# Designing a nanobody against UPF0235 protein GL267_00605

The target is UPF0235 protein GL267_00605 from Acidithiobacillus.

Target sequence: MLPPYLRLQGDGLYLRVHVQPGAKADEITGCHGDALKIRLRARAMEGAANTALSAFLCATLHLRNSQITLVQGESARTKVLWIRAASTRTRSQLAEYATPSYPNPVHRKIR

Starting nanobody, numbered sequentially along its chain: DVQLQASGGGSVQAGGSLRLSCVASQNVSNFDVLGWYRQVPGSQRERVALIVPSDLNYAGSVEGRFTISRDNAKNSIYLQMNNLKPEDSAVYYCRAINDNDYWGQGTQVTVSS

All structures and outcomes here are computed rather than measured, so every statement about binding is a prediction.

## CDR1 beside target R84

Design 1. What happens when the binder's CDR1 takes the edit D32V?

Result: Predicted binding is weaker, and the starting design remains the parent sequence. D32 lies against target R84 and forms a salt bridge with it, whereas the V32 variant has no reliable placement on the target. Valine can neither pair with a charge nor accept a side-chain hydrogen bond, which may explain the loss.

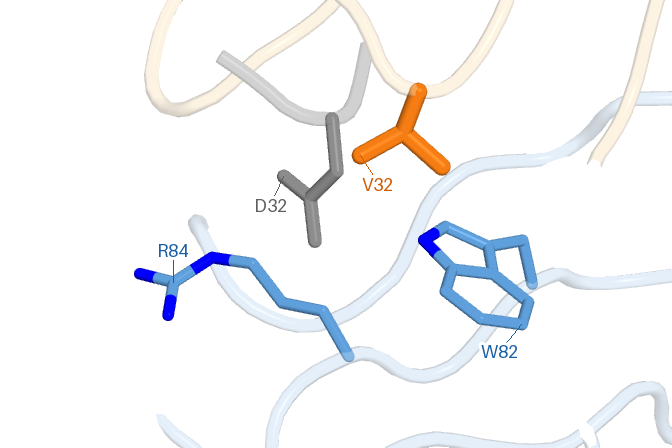
D32V near target W82 and R84, with the old side chain gray, the new one orange and target residues blue. Here and below, any dashes link polar atoms that lie close in one sampled model; the discussion ignores those that don't recur across predictions.

## CDR2 along target Q9, Y14 and W82

Design 2. How does D55R, a charge reversal in CDR2, affect the interface?

Result: The modelled interface improves, and D55R enters the parent sequence. D55 only grazes target Y14, while R55 rests against it. Arginine's longer side chain probably offers the aromatic ring more surface than a short carboxylate can.

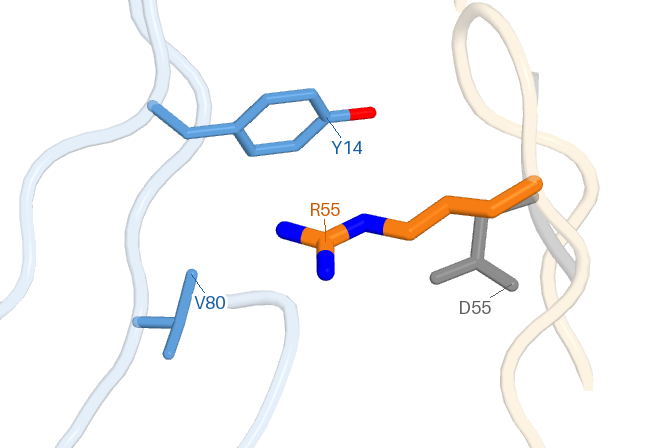
D55R with target Y14 and V80.

Design 3. What follows from S54A, one position earlier in the loop?

Result: Predicted binding is stronger, so S54A is carried forward. S54 hydrogen-bonds to target Q9, which A54 hardly reaches, and binder D32 now sits near the like charge of target D11. These contacts do not explain the gain, but they suggest that the serine's hydrogen bond is dispensable.

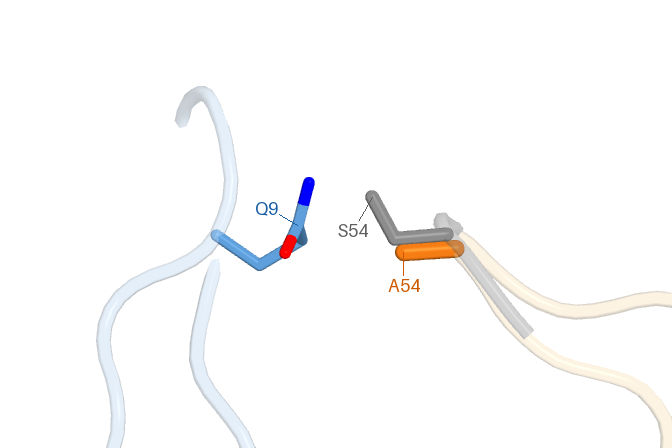
S54A beside target Q9.

Design 4. With A54 in place, what does the reversion R55D do?

Result: The modelled interface deteriorates, and the parent sequence keeps R55. Arginine's packing on target Y14 gives way to an aspartate with no lasting contact. Binder D32 moves away from target D11, but binder V33 and N57 lose their packing on target T69 and V71, respectively. Aspartate again seems poorly suited to packing here.

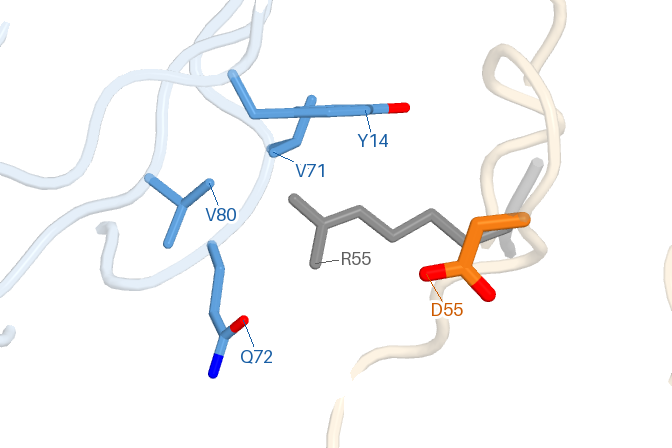
R55D with target Y14, V71, Q72 and V80.

Design 5. How does P53Q+N100D, spanning CDR2 and CDR3, fare?

Result: Predicted binding is much weaker, and neither edit is kept. In the parent sequence, P53 nestles against target Q9 and W82 and makes a backbone hydrogen bond to Y14, while N100 just brushes target S66. The variant has no dependable bound position. Proline's richer contacts make its replacement the likelier cause, though this design cannot separate the edits.

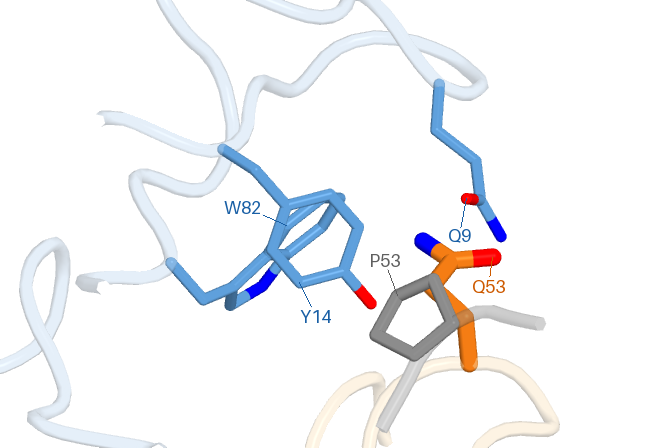
The P53Q edit with target Q9, Y14 and W82.

Design 6. What is the effect of V52I, which adds one carbon to a CDR2 side chain?

Result: The modelled interface deteriorates sharply, leaving the parent sequence unchanged. V52 sits against target Y14 and V71, but with I52 the complex cannot be modelled with confidence. Both residues are hydrophobic and branched, so the difficulty may be fitting the extra bulk into the loop as it stands.

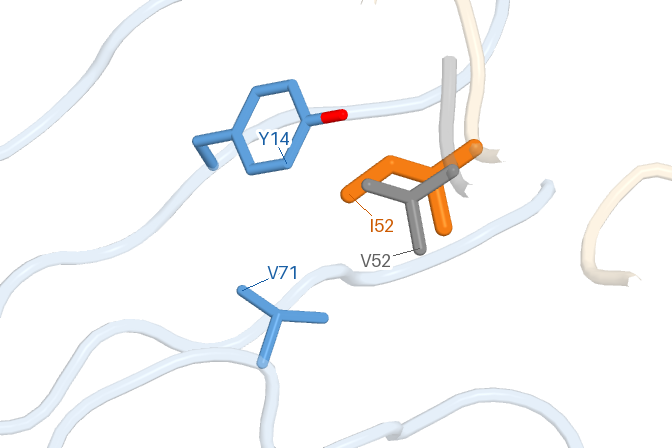
V52I with target Y14 and V71.

Design 7. What does P53Q do by itself?

Result: Much weaker binding is predicted, and P53 stays. Q53 still lies against target Q9 and W82, but the backbone hydrogen bond to Y14 disappears. Binder V52 gains contact with W82, while binder V33 leaves target T69. In this setting, glutamine seems to give up proline's backbone restraint without finding a polar partner in return.

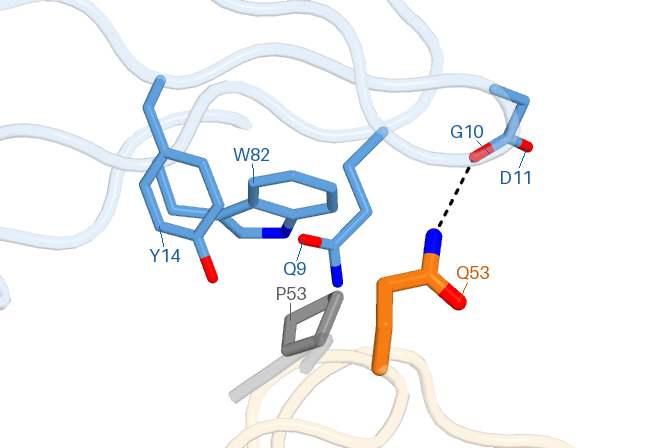
P53Q with target Q9, G10, D11, Y14 and W82.

Design 8. What happens when these neighboring edits are combined as V52I+P53Q?

Result: The modelled interface improves greatly, and both edits join the parent sequence. I52 retains valine's contacts with target Y14 and V71, adds W82, and forms a backbone hydrogen bond to Q9. Q53 lacks proline's bond to Y14 but hydrogen-bonds to target Q9 and D11 while still resting on W82. Binder R55 shifts from Y14 to Q9, where it both packs and hydrogen-bonds. The gain comes despite losing the salt bridge from binder D32 to target R84 and the contact from binder V33 to target T69.

Each edit alone is strongly unfavorable, so the benefit belongs to the pair. Plausibly, removing proline lets the loop accommodate isoleucine, which in turn positions glutamine for hydrogen bonding.

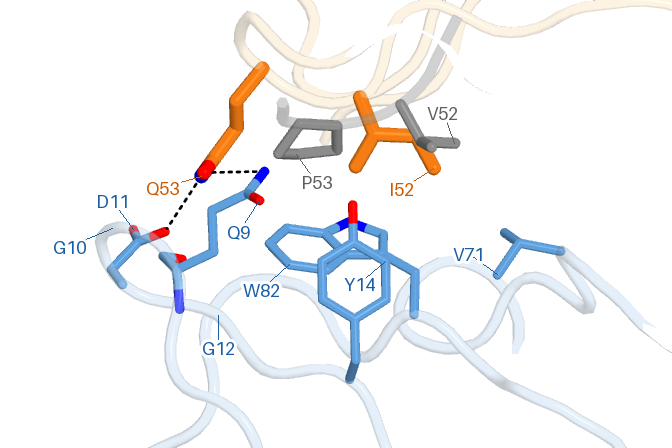
V52I+P53Q with target Q9, G10, D11, G12, Y14, V71 and W82.

## CDR2 and CDR3 around target S66, V71 and R84

Design 9. How does N100D in CDR3 fare on its own?

Result: Predicted binding is essentially unchanged, and the parent sequence retains N100. Asparagine and aspartate both merely skim target S66, so the added charge appears to have little to act on. This supports P53Q as the main problem in design 5, although the parent sequence has since changed.

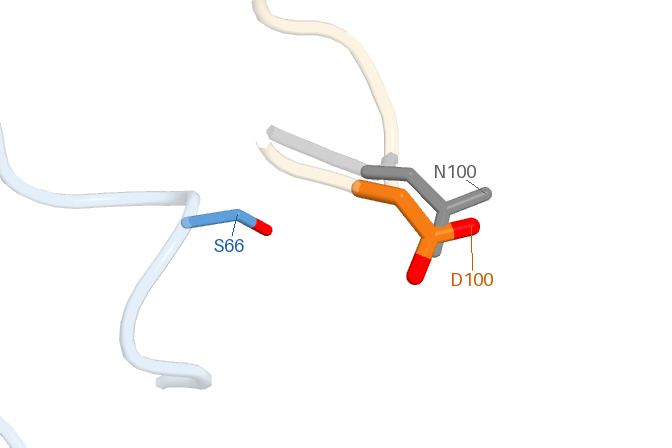
N100D beside target S66.

Design 10. What comes of shortening a CDR2 side chain with N57S?

Result: The modelled interface deteriorates markedly, so N57 is retained. Its hydrogen bond to the backbone of target V71 is lost, and S57 scarcely touches that residue. Serine is probably too short to reach the same spot on the strand. Binder D32 regains its salt bridge with target R84 and binder R55 returns to target Y14, but these do not compensate.

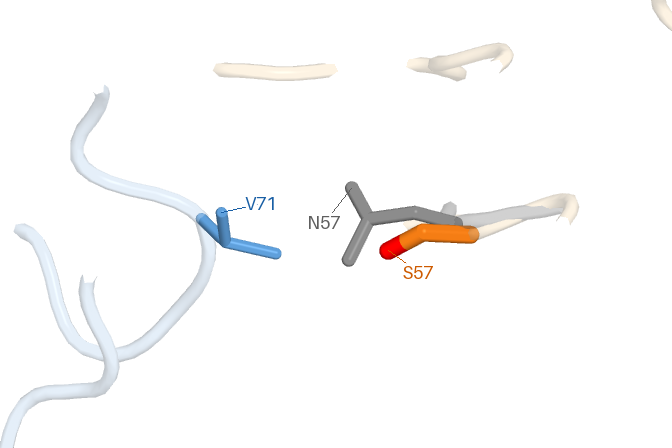
N57S beside target V71.

Design 11. What do the chemically conservative edits I52L+I97V+D99E do together?

Result: Predicted binding is far weaker, and all three are dropped. L52 keeps isoleucine's packing on target Y14, V71 and W82 but loses the backbone hydrogen bond to Q9, and binder Q53 loses its bond to Q9 too. V97 touches target S66 as I97 does. E99 preserves the backbone hydrogen bond to S66 but lacks D99's salt bridges with target R64 and R84, even as binder D32 pairs with R84 again.

No single edit can be blamed, but the losses suggest that branching and length matter even when polarity and charge are preserved.

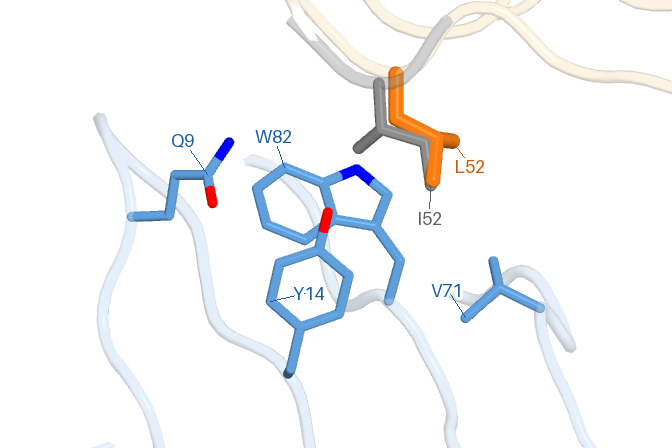
The I52L edit with target Q9, Y14, V71 and W82.

Design 12. How does the interface respond to R95V at the base of CDR3?

Result: It deteriorates severely in the model, and R95 stays. Arginine makes only glancing contact with target T69, yet the V95 variant finds no convincing placement. So little contact cannot explain the loss; R95 may instead support the binder's own loop structure.

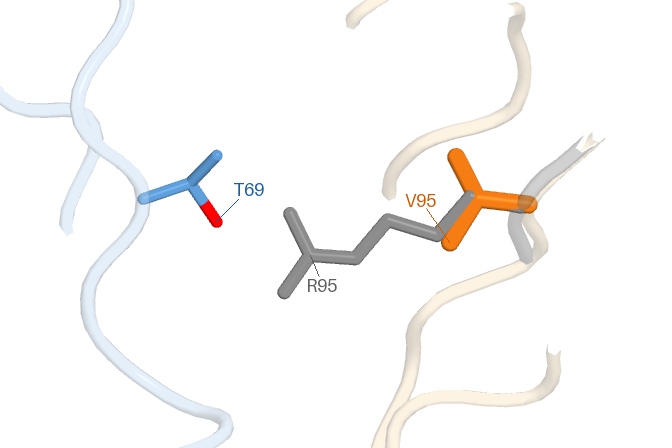
R95V near target T69, with the variant overlaid on the parent sequence's pose.

Design 13. What does lengthening a CDR3 amide with N98Q achieve?

Result: Predicted binding becomes much weaker, so the parent sequence keeps N98. Both residues make a backbone hydrogen bond to target R84, leaving the difference unexplained by contacts. Asparagine often stabilizes tight turns, and it might do so here.

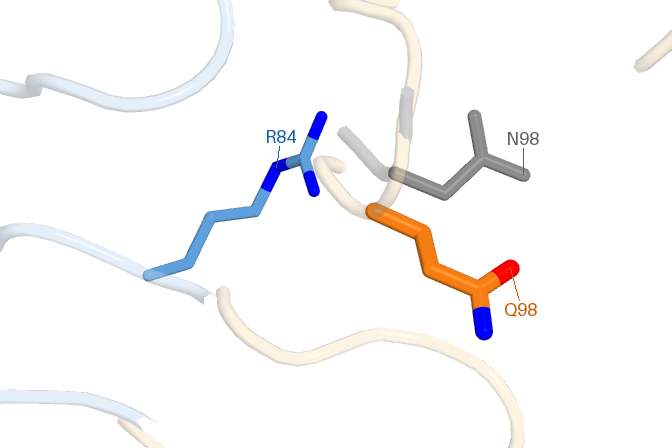
N98Q beside target R84.

## The CDR loops across the binding face

Design 14. What is the outcome of D32N+L50F+R55K, in CDR1 and CDR2?

Result: The modelled interface deteriorates greatly, and none of the edits is kept. In the parent sequence, D32 rests on target R84 near the like charge of D11, and L50 lightly touches target T69 and V71. R55 packs against and hydrogen-bonds to target Q9, close to the positive R7. The variant has no reliable pose, so any relief of repulsion at position 32 is evidently insufficient. Phenylalanine's bulk, the lost carboxylate or lysine's different bonding geometry could each contribute.

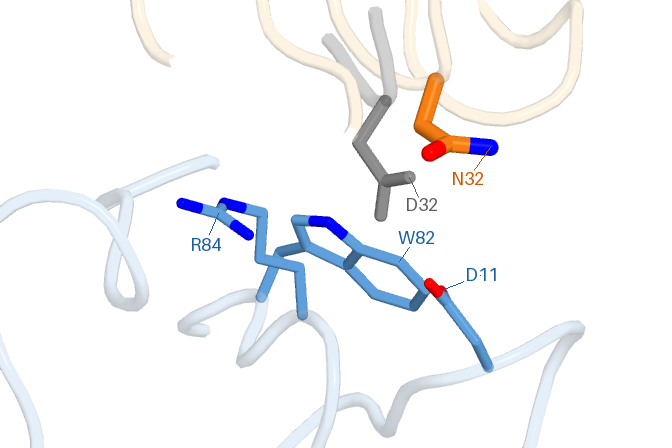
The D32N edit with target D11, W82 and R84.

Design 15. How does CDR2 respond to I52L+R55S+N57Y?

Result: Far weaker binding is predicted, and the parent sequence stands. The edits replace I52 on target Y14, V71 and W82, R55 on Q9, and N57 at the V71 backbone. No trustworthy complex emerges. Designs 10 and 11 make positions 57 and 52 plausible culprits, but the contribution of each edit is unresolved.

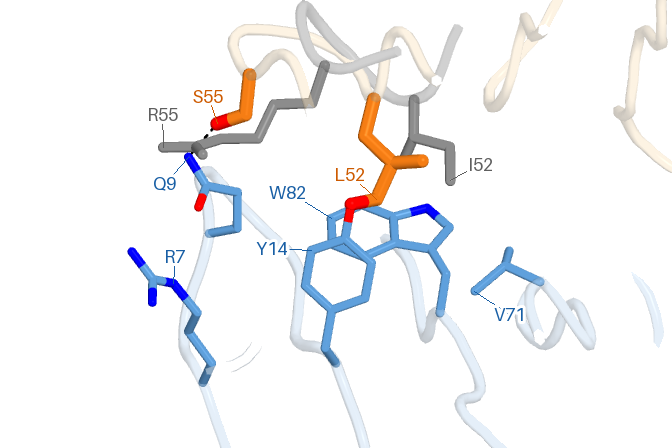
The I52L and R55S edits with target R7, Q9, Y14, V71 and W82.

Design 16. What does D32N+Q53R+R55K, which makes CDR1 and CDR2 more positive, bring?

Result: The modelled interface deteriorates steeply, and the edits are discarded. Q53 hydrogen-bonds to target Q9 and D11 in the parent sequence, and arginine could in principle pair with D11. The variant, however, cannot be placed with confidence. Arginine may be too long for this site, but D32N and R55K also occur in design 14 and could be responsible.

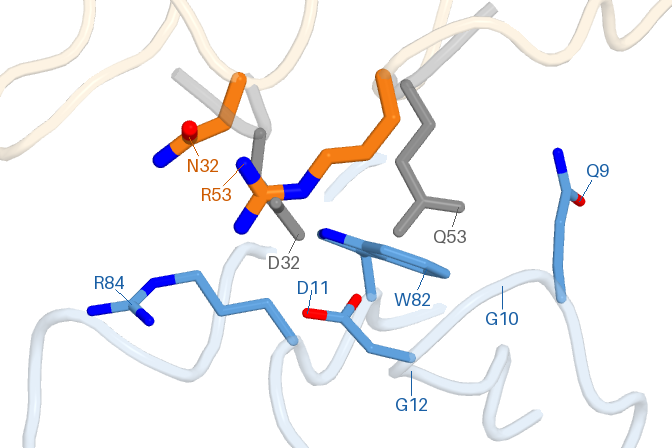
The Q53R and D32N edits with target Q9, G10, D11, G12, W82 and R84.

Design 17. What happens to CDR3 with I97T+D99W+N100H?

Result: Predicted binding is much weaker, so the loop stays as it is. In the parent sequence, I97 packs on target S66, N100 grazes it, and D99 makes a backbone hydrogen bond to it while pairing with target R64 and R84. The variant lacks a credible pose. Putting a bulky, neutral tryptophan beside these arginines is a likely cause, though it is not tested alone.

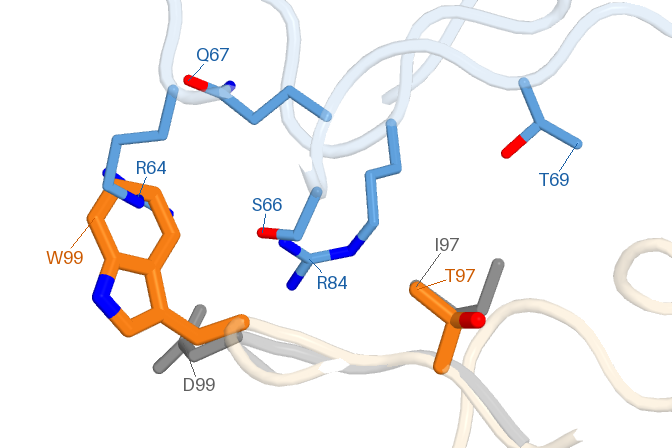
The D99W and I97T edits with target R64, S66, Q67, T69 and R84, overlaid on the parent sequence's pose.

Design 18. How does N30D+A54T+R55V, in CDR1 and CDR2, compare?

Result: The modelled interface improves, and all three edits are carried forward. Binder positions 30 and 54 have no persistent target contact before or after. V55 gives up arginine's hydrogen bond to target Q9 but still packs there, and it removes a positive charge near target R7. Packing with less repulsion is a plausible explanation, though the other edits could act indirectly and the credit cannot be divided.

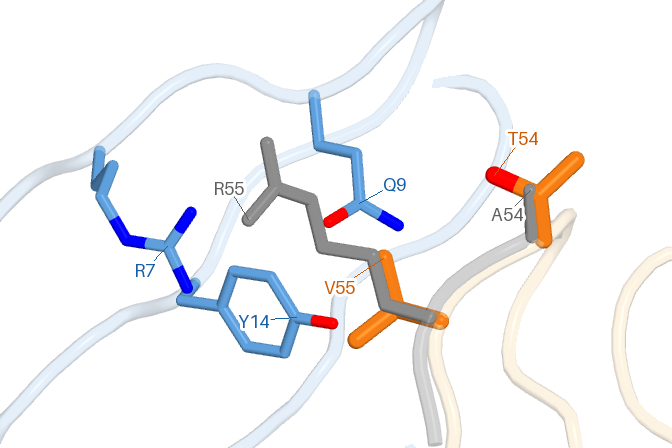
The R55V and A54T edits with target R7, Q9 and Y14.

## The whole interface

Design 18 is the best overall, with predicted binding far stronger than the starting design's and a confidently modelled interface. Relative to the start, it carries N30D+V52I+P53Q+S54T+D55V.

Final sequence: DVQLQASGGGSVQAGGSLRLSCVASQNVSDFDVLGWYRQVPGSQRERVALIIQTVLNYAGSVEGRFTISRDNAKNSIYLQMNNLKPEDSAVYYCRAINDNDYWGQGTQVTVSS

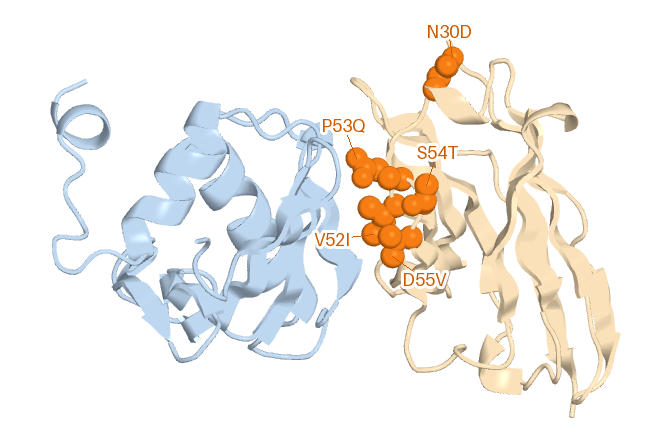
The final complex, with the target pale blue, the binder pale orange and side chains that differ from the start as orange spheres.

In CDR2, the predictions favor a branched hydrophobic I52 against target Y14, V71 and W82, together with a polar Q53 that hydrogen-bonds to target Q9 and D11. Binder position 55 appears to need a side chain that can pack, without requiring positive charge. N57 supplies an amide that reaches the backbone of target V71. Nearby, binder L50 and framework R47 pack on V71, and R47 also hydrogen-bonds to its backbone and forms a salt bridge with target E74, though R47 is never varied.

Around target R84, the predictions favor keeping short acidic side chains. Binder D99 forms the salt bridge, while D32 packs on R84 and W82 and hydrogen-bonds to W82. Binder I97 rests on target S66, and R95 and N98 are worth retaining for reasons their contacts do not reveal.

The predictions argue against making V52I or P53Q alone, placing aspartate at binder position 55, shortening N57 to serine, lengthening N98, or putting valine at 32 or 95. Above all, they favor neighboring side chains whose shapes work together, even when that costs an individual hydrogen bond or salt bridge.